Designing a minibinder against a NadR/Ttd14 AAA domain

The target was a NadR/Ttd14 AAA domain-containing protein from Solidesulfovibrio, possibly just one domain of it.

Target sequence: MTADELQEAIWRVDGIRVVIFTDAVTPLPFNEAWSDAFPGDRTVAEYRQARLRQLTDAGIGYAILDGTFEAPSNRIVLQALRASYKQNGAFG

The site combined a helix carrying Asp4 and Glu8, strands carrying Val19 and Ala63, and loops bearing Phe21, Leu65, Phe69, Glu70 and Phe91. A 93-residue minibinder faced it with its second and third helices.

Starting design: MSVLERMYEALEEAMEAMEATDASEKDKYYARGSLNAHMRAVANRDASKIDLQYHVVANFLNRVIRSTGSKALKEKLQRVEAAYEEWERLRRQ

Folding the sequences together gives this model.
């Protein structure tokens, strides 16, 4: 799975913009068995730990972006982060 | 000219080159958003944001380069990279 493919899979499942900083041929330790979006009342920090920890454990850099393409506070809830994409007329 | 001024100018030139490509509107939307965020970080002299935003911009501009074959955009991204590397080197002093 390429970084581009994983980014799109995360968007499809969780509705979160994640950008992965590795080349396209590197095997990525990501479990795509998830069928439900991560709960909107959980924080960005909780999301990192629950669903993105495998990237951190593998030493793979990434960013979570809001609707203005900036890193959100780890303290906001995903509901607010997801809403930022709608405010900016986002594709995908 | 300071390294941050060169970085900002390189980002502006990369924006112009990206908009001149025949990339999809979706690819341009992401590239534009990331370039604008990087330019804001540079204008604010926010070191942690500059470091993050370079990698984001490179991701989205390389996507445009791959889909369009634009040599002009590749050249402008190389200038952004050169400015980022010089800024990072100076920061470590």
């Amino acid at each position: 799975m390429t970084a581009d493919e994983l980014q799109e899979a995360i968007w499809r499942v969780d509705g979160i913009r994640v950008v992965i900083f590795t080349d396209a041929v590197t095997p990525l330790p990501f479990n795509e068995a998830w069928s439900d979006a991560f709960p909107g009342d959980r924080t960005v920090a909780e999301y990192r730990q629950a669903r993105l920890r495998q990237l951190t454990d593998a030493g793979i850099g990434y960013a979570i972006l809001d609707g203005t393409f900036e890193a959100p506070s780890n303290r906001i809830v995903l509901q607010a982060l997801r809403a930022s994409y709608k405010q900016n007329g986002a594709f995908g | 000219m300071s390294v941050l001024e060169r970085m900002y100018e390189a980002l502006e030139e990369a924006m112009e080159a990206m908009e001149a490509t025949d990339a999809s509107e979706k690819d341009k939307y992401y590239a534009r958003g990331s370039l604008n965020a990087h330019m804001r970080a540079v204008a604010n002299r926010d070191a942690s944001k500059i470091d993050l935003q370079y990698h984001v911009v490179a991701n989205f501009l390389n996507r445009v380069i791959r889909s369009t074959g634009s040599k002009a955009l590749k050249e402008k991204l190389q200038r952004v990279e050169a400015a980022y590397e010089e800024w990072e080197r100076l920061r470590r002093q």

All structures and binding effects here were computed, and would need experiments to confirm them. Each mutant was compared with the working design, the best one up to that point.

The first mutant combined K26Y, G33M and S34M. Binder Lys26 formed a salt bridge with target Glu8 and lay against Phe91, while Gly33 and Ser34 grazed target Phe69. These mutations were predicted to impair binding severely, and no reliable bound arrangement emerged. Lost charge pairing or crowding near the target's loop could have been responsible.

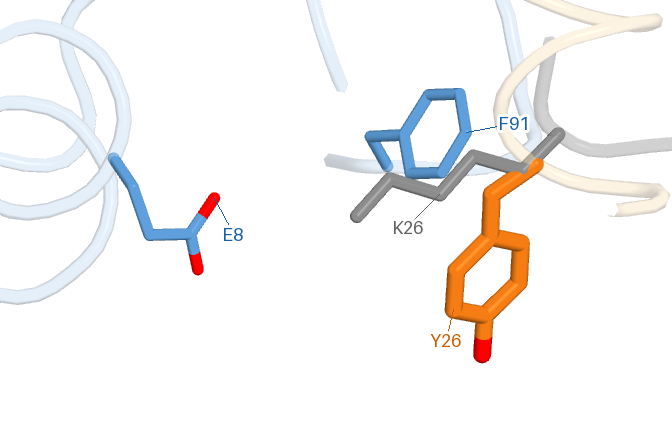
K26Y near target Glu8 and Phe91, with the old side chain gray, the new one orange and the target's residues blue. Throughout, dashed lines are the polar contacts of just the one model drawn; the discussion ignores those that don't recur across predictions.

Next came K49L, V56A and R63Y. Binder Lys49 and Arg63 paired with target Glu70 and Asp4, and Val56 rested on target Phe21 and Leu65. This binder was predicted to bind far more weakly, and could not be placed with confidence. Removing two salt bridges while shrinking a hydrophobic contact probably cost too much.

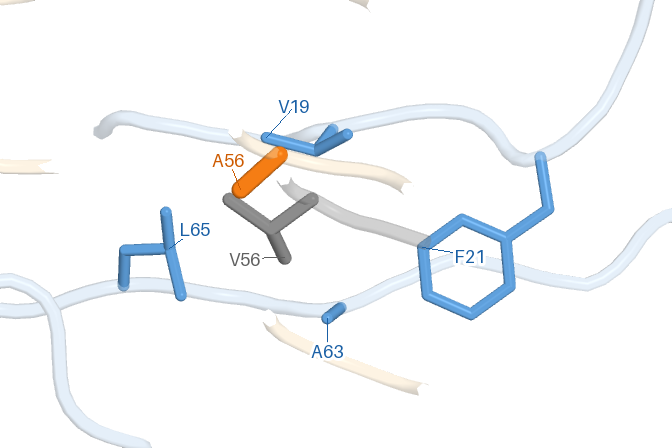
V56A beside target Val19, Phe21, Ala63 and Leu65.

Y29F, A37G and Q53R all changed neighbors of target Phe69: binder Tyr29 and Ala37 touched it, and Gln53 hydrogen-bonded to its backbone. The modelled interface was about as stable as before. Phe29 kept the aromatic contacts, and Arg53 kept the hydrogen bond while pairing with target Glu70. Gly37 lost contact, however, so gains and losses may have cancelled. The working design stayed.

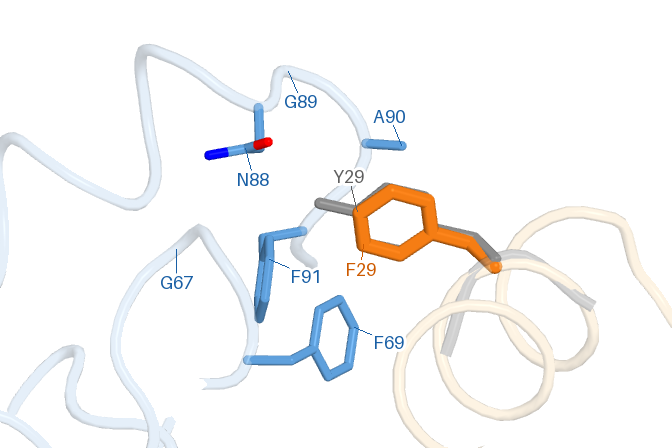
Y29F with target Phe69, Ala90 and Phe91.

K26L and H55Q replaced the binder's lysine at target Glu8 and Phe91, and its histidine against target Phe21. The pair left predicted binding about unchanged and was not kept. Leu26 touched target Gly92, and Gln55 still met Phe21. The Glu8 salt bridge was apparently dispensable in this combination.

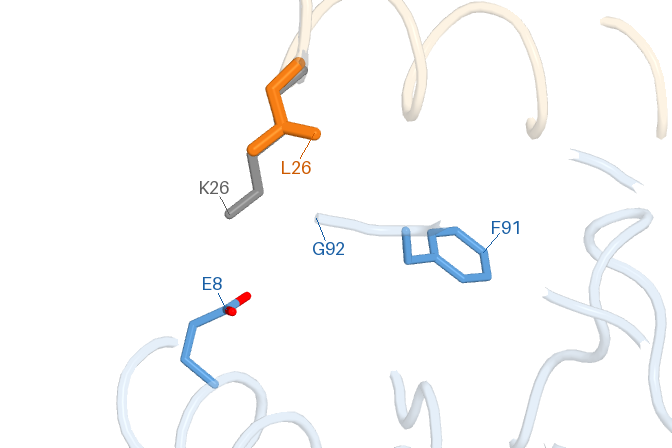
K26L near target Glu8, Phe91 and Gly92.

Another mutant carried E25V, Y29T and G33Y. Binder Glu25 brushed target Phe91, Tyr29 lay against Phe69 and Phe91, and Gly33 skimmed Thr68 and Phe69. Predicted binding was far weaker. Tyr33 reached target Phe69 and Ala90, but Val25 and Thr29 contributed little, and binder Tyr30 lost target Arg17. A ring at position 33 apparently could not replace the one removed from 29.

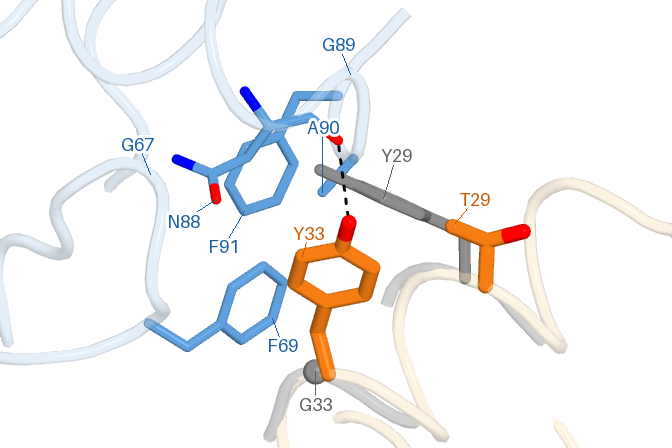
Y29T and G33Y with target Phe69, Ala90 and Phe91.

K26E, D51T and H55N changed the binder's partners for target Glu8 and Phe21, along with Asp51, which had no lasting target contact. The interface was computed to be far less stable. Asn55 still touched Phe21 and Thr51 stayed clear, but Glu26 now sat close to Glu8. Repulsion between those negative charges was the likeliest cause.

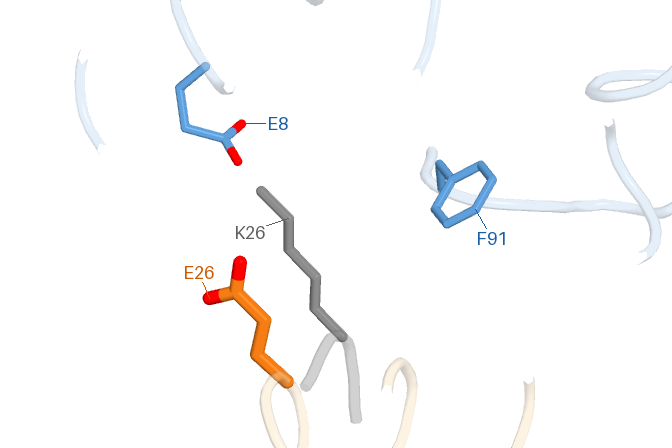
K26E near target Glu8 and Phe91.

K26L then returned with G33I, replacing the lysine paired with target Glu8 and the glycine beside target Thr68 and Phe69. This combination impaired predicted binding. Leu26 met Phe91 and Ile33 pressed against the loop, but binder Tyr29 lost Phe69 and Val56 lost Phe21. Since K26L had been tolerated earlier, suspicion fell on the added bulk at 33.

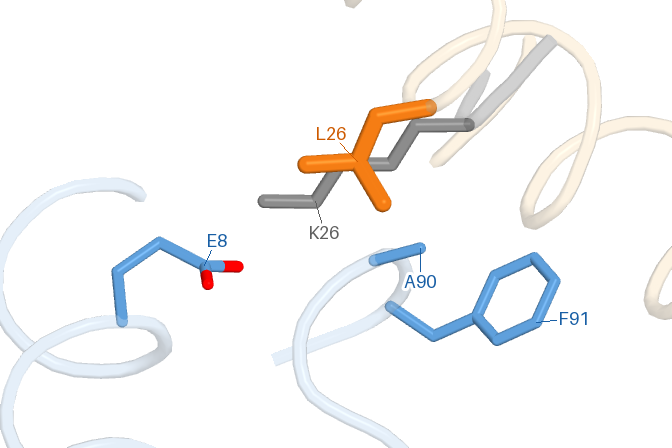
K26L with target Glu8, Ala90 and Phe91.

Y30R, A37Q and L52F followed. Binder Tyr30 hydrogen-bonded to target Arg17 and the Phe91 backbone, Ala37 touched Phe69, and Leu52 touched Phe21. This binder was expected to bind about as strongly as the working design, which stayed. Arg30 paired with target Glu8, Gln37 took over binder Arg40's hydrogen bond to the Thr68 backbone, and Phe52 shifted to Ala63, Leu65 and Ala71. It looked like an even exchange of contacts.

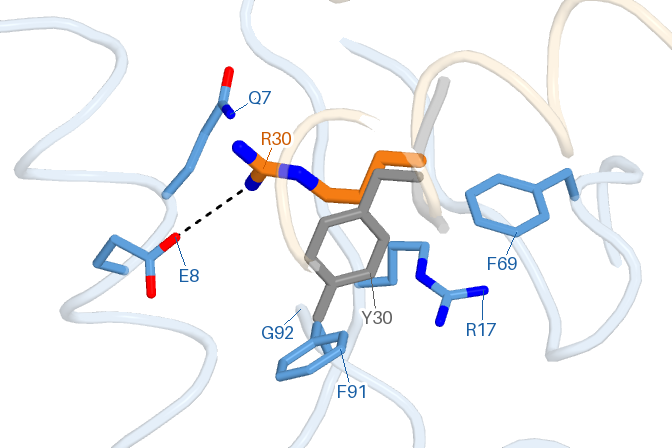
Y30R with target Glu8, Arg17, Phe69 and Gly92.

Y29H and F60Y altered two binder rings, Tyr29 against target Phe69 and Phe91, and Phe60 against Val19 and Phe69. The modelled interface was more stable, and this became the working design. His29 met target Asn88, Phe91 and Gly92, while Tyr60 kept the old contacts. Binder Glu25 also settled against Phe91, and Arg63 paired with Glu8. A smaller, polar ring may have suited the target's tail, though neither mutation was tested alone.

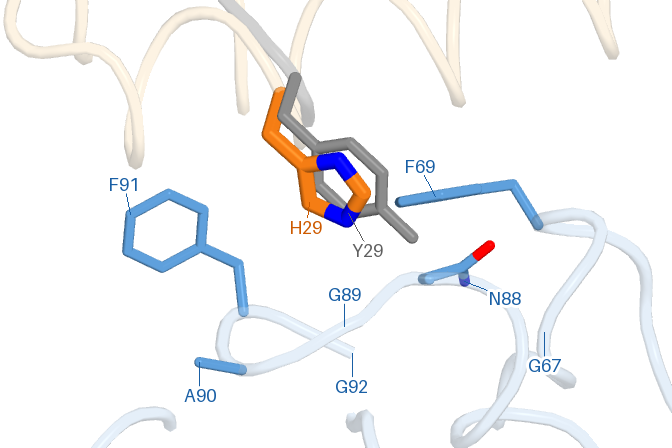
Y29H with target Phe69, Asn88, Phe91 and Gly92.

Onto that design went K26R, Y30D and N59Q. Binder Lys26 met target Glu8 and Phe91, and Tyr30 met Arg17, Phe69 and Phe91. Asn59 touched target Val19 and hydrogen-bonded to Gln7 and the Ile20 backbone. The mutations improved predicted binding, and all three were carried forward. Arg26 preserved the lysine's contacts, Asp30 touched only Phe69, and Gln59 lay across Val19 and Phe21. Arginine's broad charged group or glutamine's reach may have helped, but with hydrogen bonds and the Arg63 bridge to Glu8 gone, the contacts did not readily explain the gain.

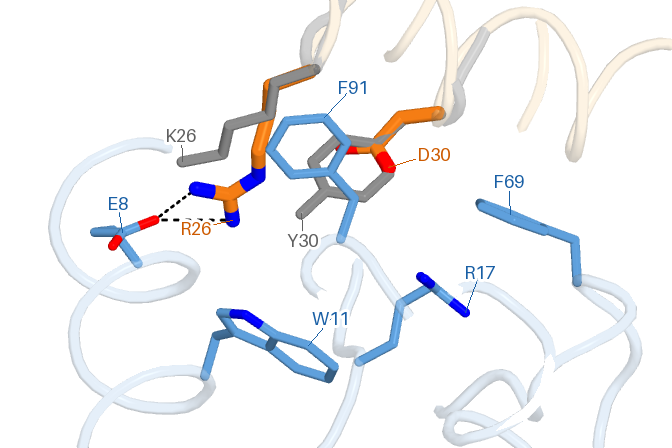
Y30D and K26R with target Glu8, Arg17, Phe69 and Phe91.

R26V, D30I and V56W replaced the binder's arginine at target Glu8, its aspartate at Phe69, and its valine at Phe21 and Leu65. Predicted binding was far weaker, with no dependable placement on the target. Tryptophan may have been too large for the valine's space, and a salt bridge was removed too.

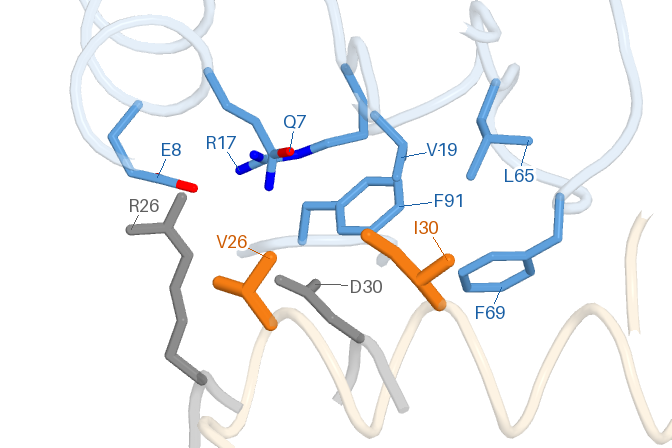
D30I and R26V near target Glu8, Arg17, Phe69 and Phe91.

Then came Q53E, V56L and R66Q. Binder Gln53 held the backbone of target Phe69, Val56 touched Phe21 and Leu65, and Arg66 met Asp4 and Ala24. The computed interface was far less stable. Glu53 lost the hydrogen bond, as expected of a side chain unable to donate one, and brought negative charge toward target Glu70. Gln66 lost contact. Leu56 added target Val19, but binder Gln59 lost both its partners, perhaps through crowding.

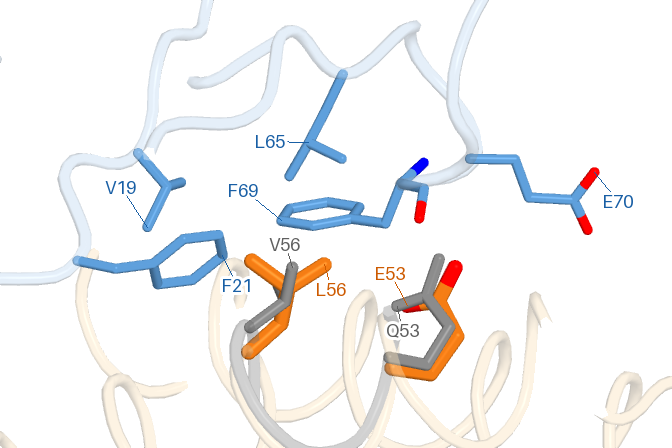
V56L and Q53E with target Val19, Phe21, Leu65, Phe69 and Glu70.

R26I and L52M changed binder Arg26, at target Glu8 and Phe91, and Leu52, at Phe21. They weakened predicted binding. Ile26 made no lasting contact, Met52 moved to target Ala63 and Leu65, and binder His29 lost its hydrogen bond to the Gly92 backbone. Phe52 had shifted similarly in a tolerated mutant, so the loosened grip around position 26 seemed the likelier cause.

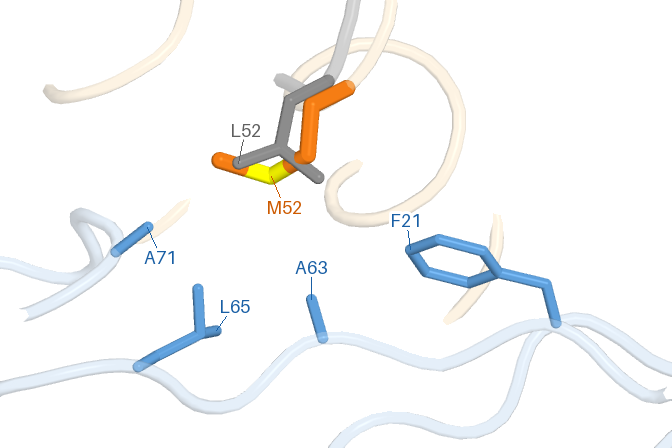
L52M with target Phe21, Ala63, Leu65 and Ala71.

R26W, Q53Y and H55I replaced the binder's salt bridge to target Glu8, its hydrogen bond to the Phe69 backbone, and its histidine against Phe21. This binder was predicted to bind far more weakly, and its position remained uncertain. Bulky rings probably could not reproduce those polar interactions.

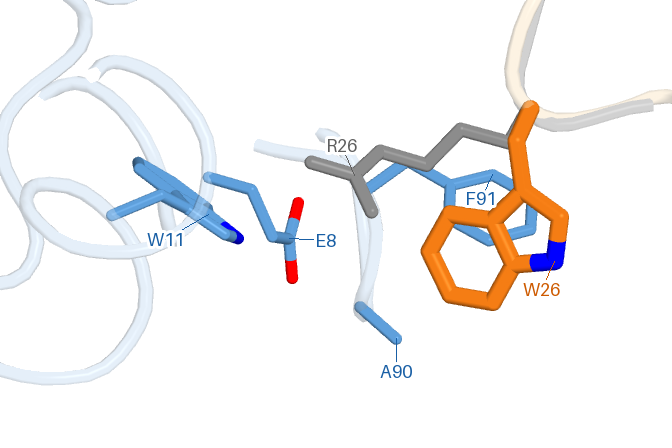
R26W laid onto the working design's pose, near target Glu8, Trp11 and Phe91.

R26Y, R40W and Y60R came next. Binder Arg26 paired with target Glu8, Arg40 held Glu70 and the Thr68 backbone, and Tyr60 covered Val19 and Phe69. The predicted interface was far less stable, and no convincing complex formed. The likely trouble was a mismatch, with rings facing acids and a charge facing a hydrophobic patch.

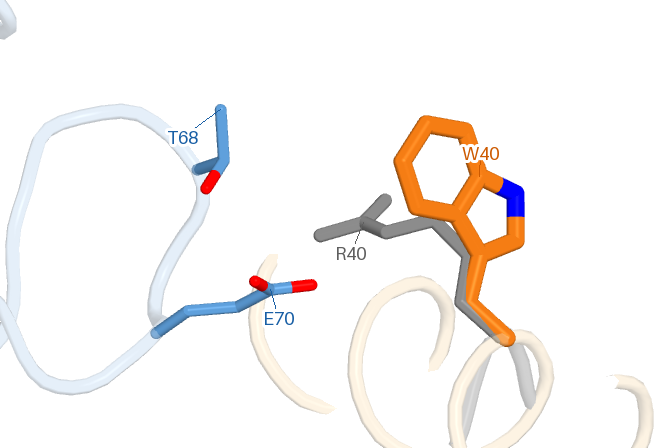
R40W laid onto the working design's pose, near target Thr68 and Glu70.

E25Y and R26S changed two binder residues touching target Phe91, the arginine also pairing with Glu8. Together they impaired predicted binding. Neither newcomer kept a target contact, and binder His29 slid from Phe91 to Phe69. Serine was probably too short to reach, and the tyrosine offered nothing in return.

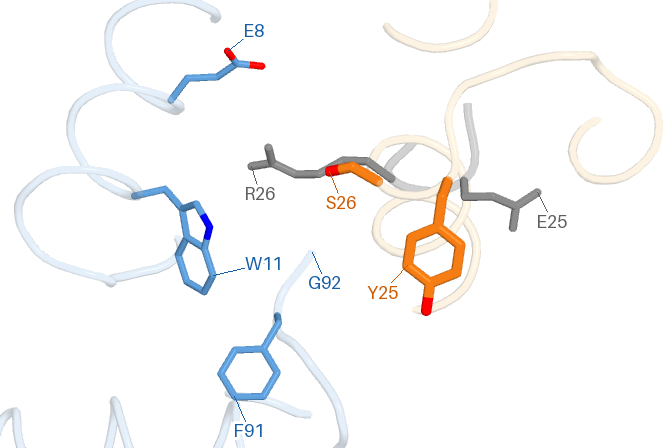
R26S and E25Y near target Glu8, Trp11, Phe91 and Gly92.

Another mutant joined H29G, L52W and R66F. Binder His29 held target Asn88, Phe91 and Gly92, Leu52 touched Phe21, and Arg66 met Asp4 and Ala24. Predicted binding was far weaker. Trp52 spread over target Ala63, Leu65, Glu70 and Ala71, and Phe66 found Val25, but Gly29 only grazed Phe69. The new packing apparently could not repay losing the hold on the target's tail and a salt bridge.

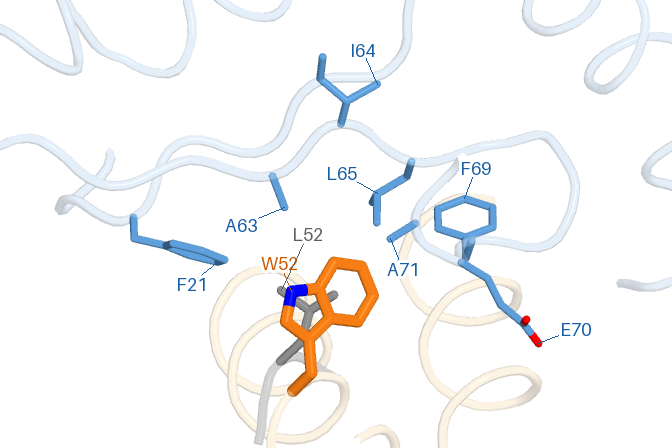
L52W with target Phe21, Ala63, Leu65, Glu70 and Ala71.

The best design overall therefore carried Y29H, F60Y, K26R, Y30D and N59Q. Its interface was modelled with confidence, and it was predicted to bind far better than the start.

Final design: MSVLERMYEALEEAMEAMEATDASERDKHDARGSLNAHMRAVANRDASKIDLQYHVVAQYLNRVIRSTGSKALKEKLQRVEAAYEEWERLRRQ

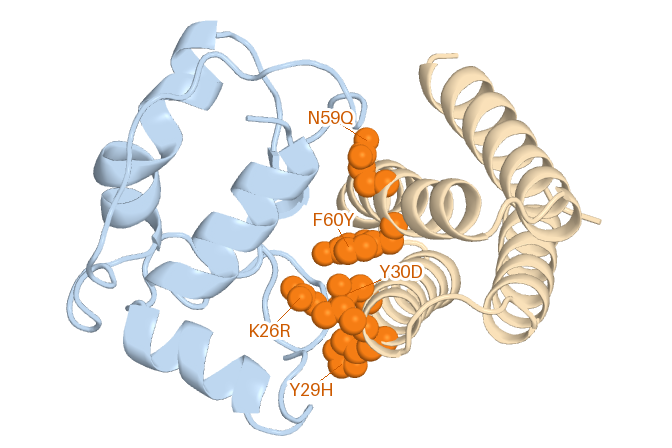
The final complex, with the target pale blue, the binder pale orange and side chains differing from the start as orange spheres.

Because mutations always came in groups, the lessons for single positions remained inferences. The predictions favored a hydrophobic center over target Val19, Phe21, Leu65 and Phe69, with valine at binder position 56 and an aromatic ring at 60, flanked by Leu52, His55 and Gln59. They favored a ring at 29, histidine in the best design, against the target's tail around Phe91, and a hydrogen-bond donor at 53 for the Phe69 backbone.

Around that center, they favored positive binder side chains facing the target's acids: Arg26 for Glu8, Arg40 and Lys49 for Glu70, and Arg63 and Arg66 for Asp4. Positions 30, 37, 52 and 55 accepted some variety. The changes to avoid, by these predictions, were negative charge at 26 or 53, bulk at 33, resizing Val56, removing the ring at 29, and trading the salt bridges for aromatic side chains.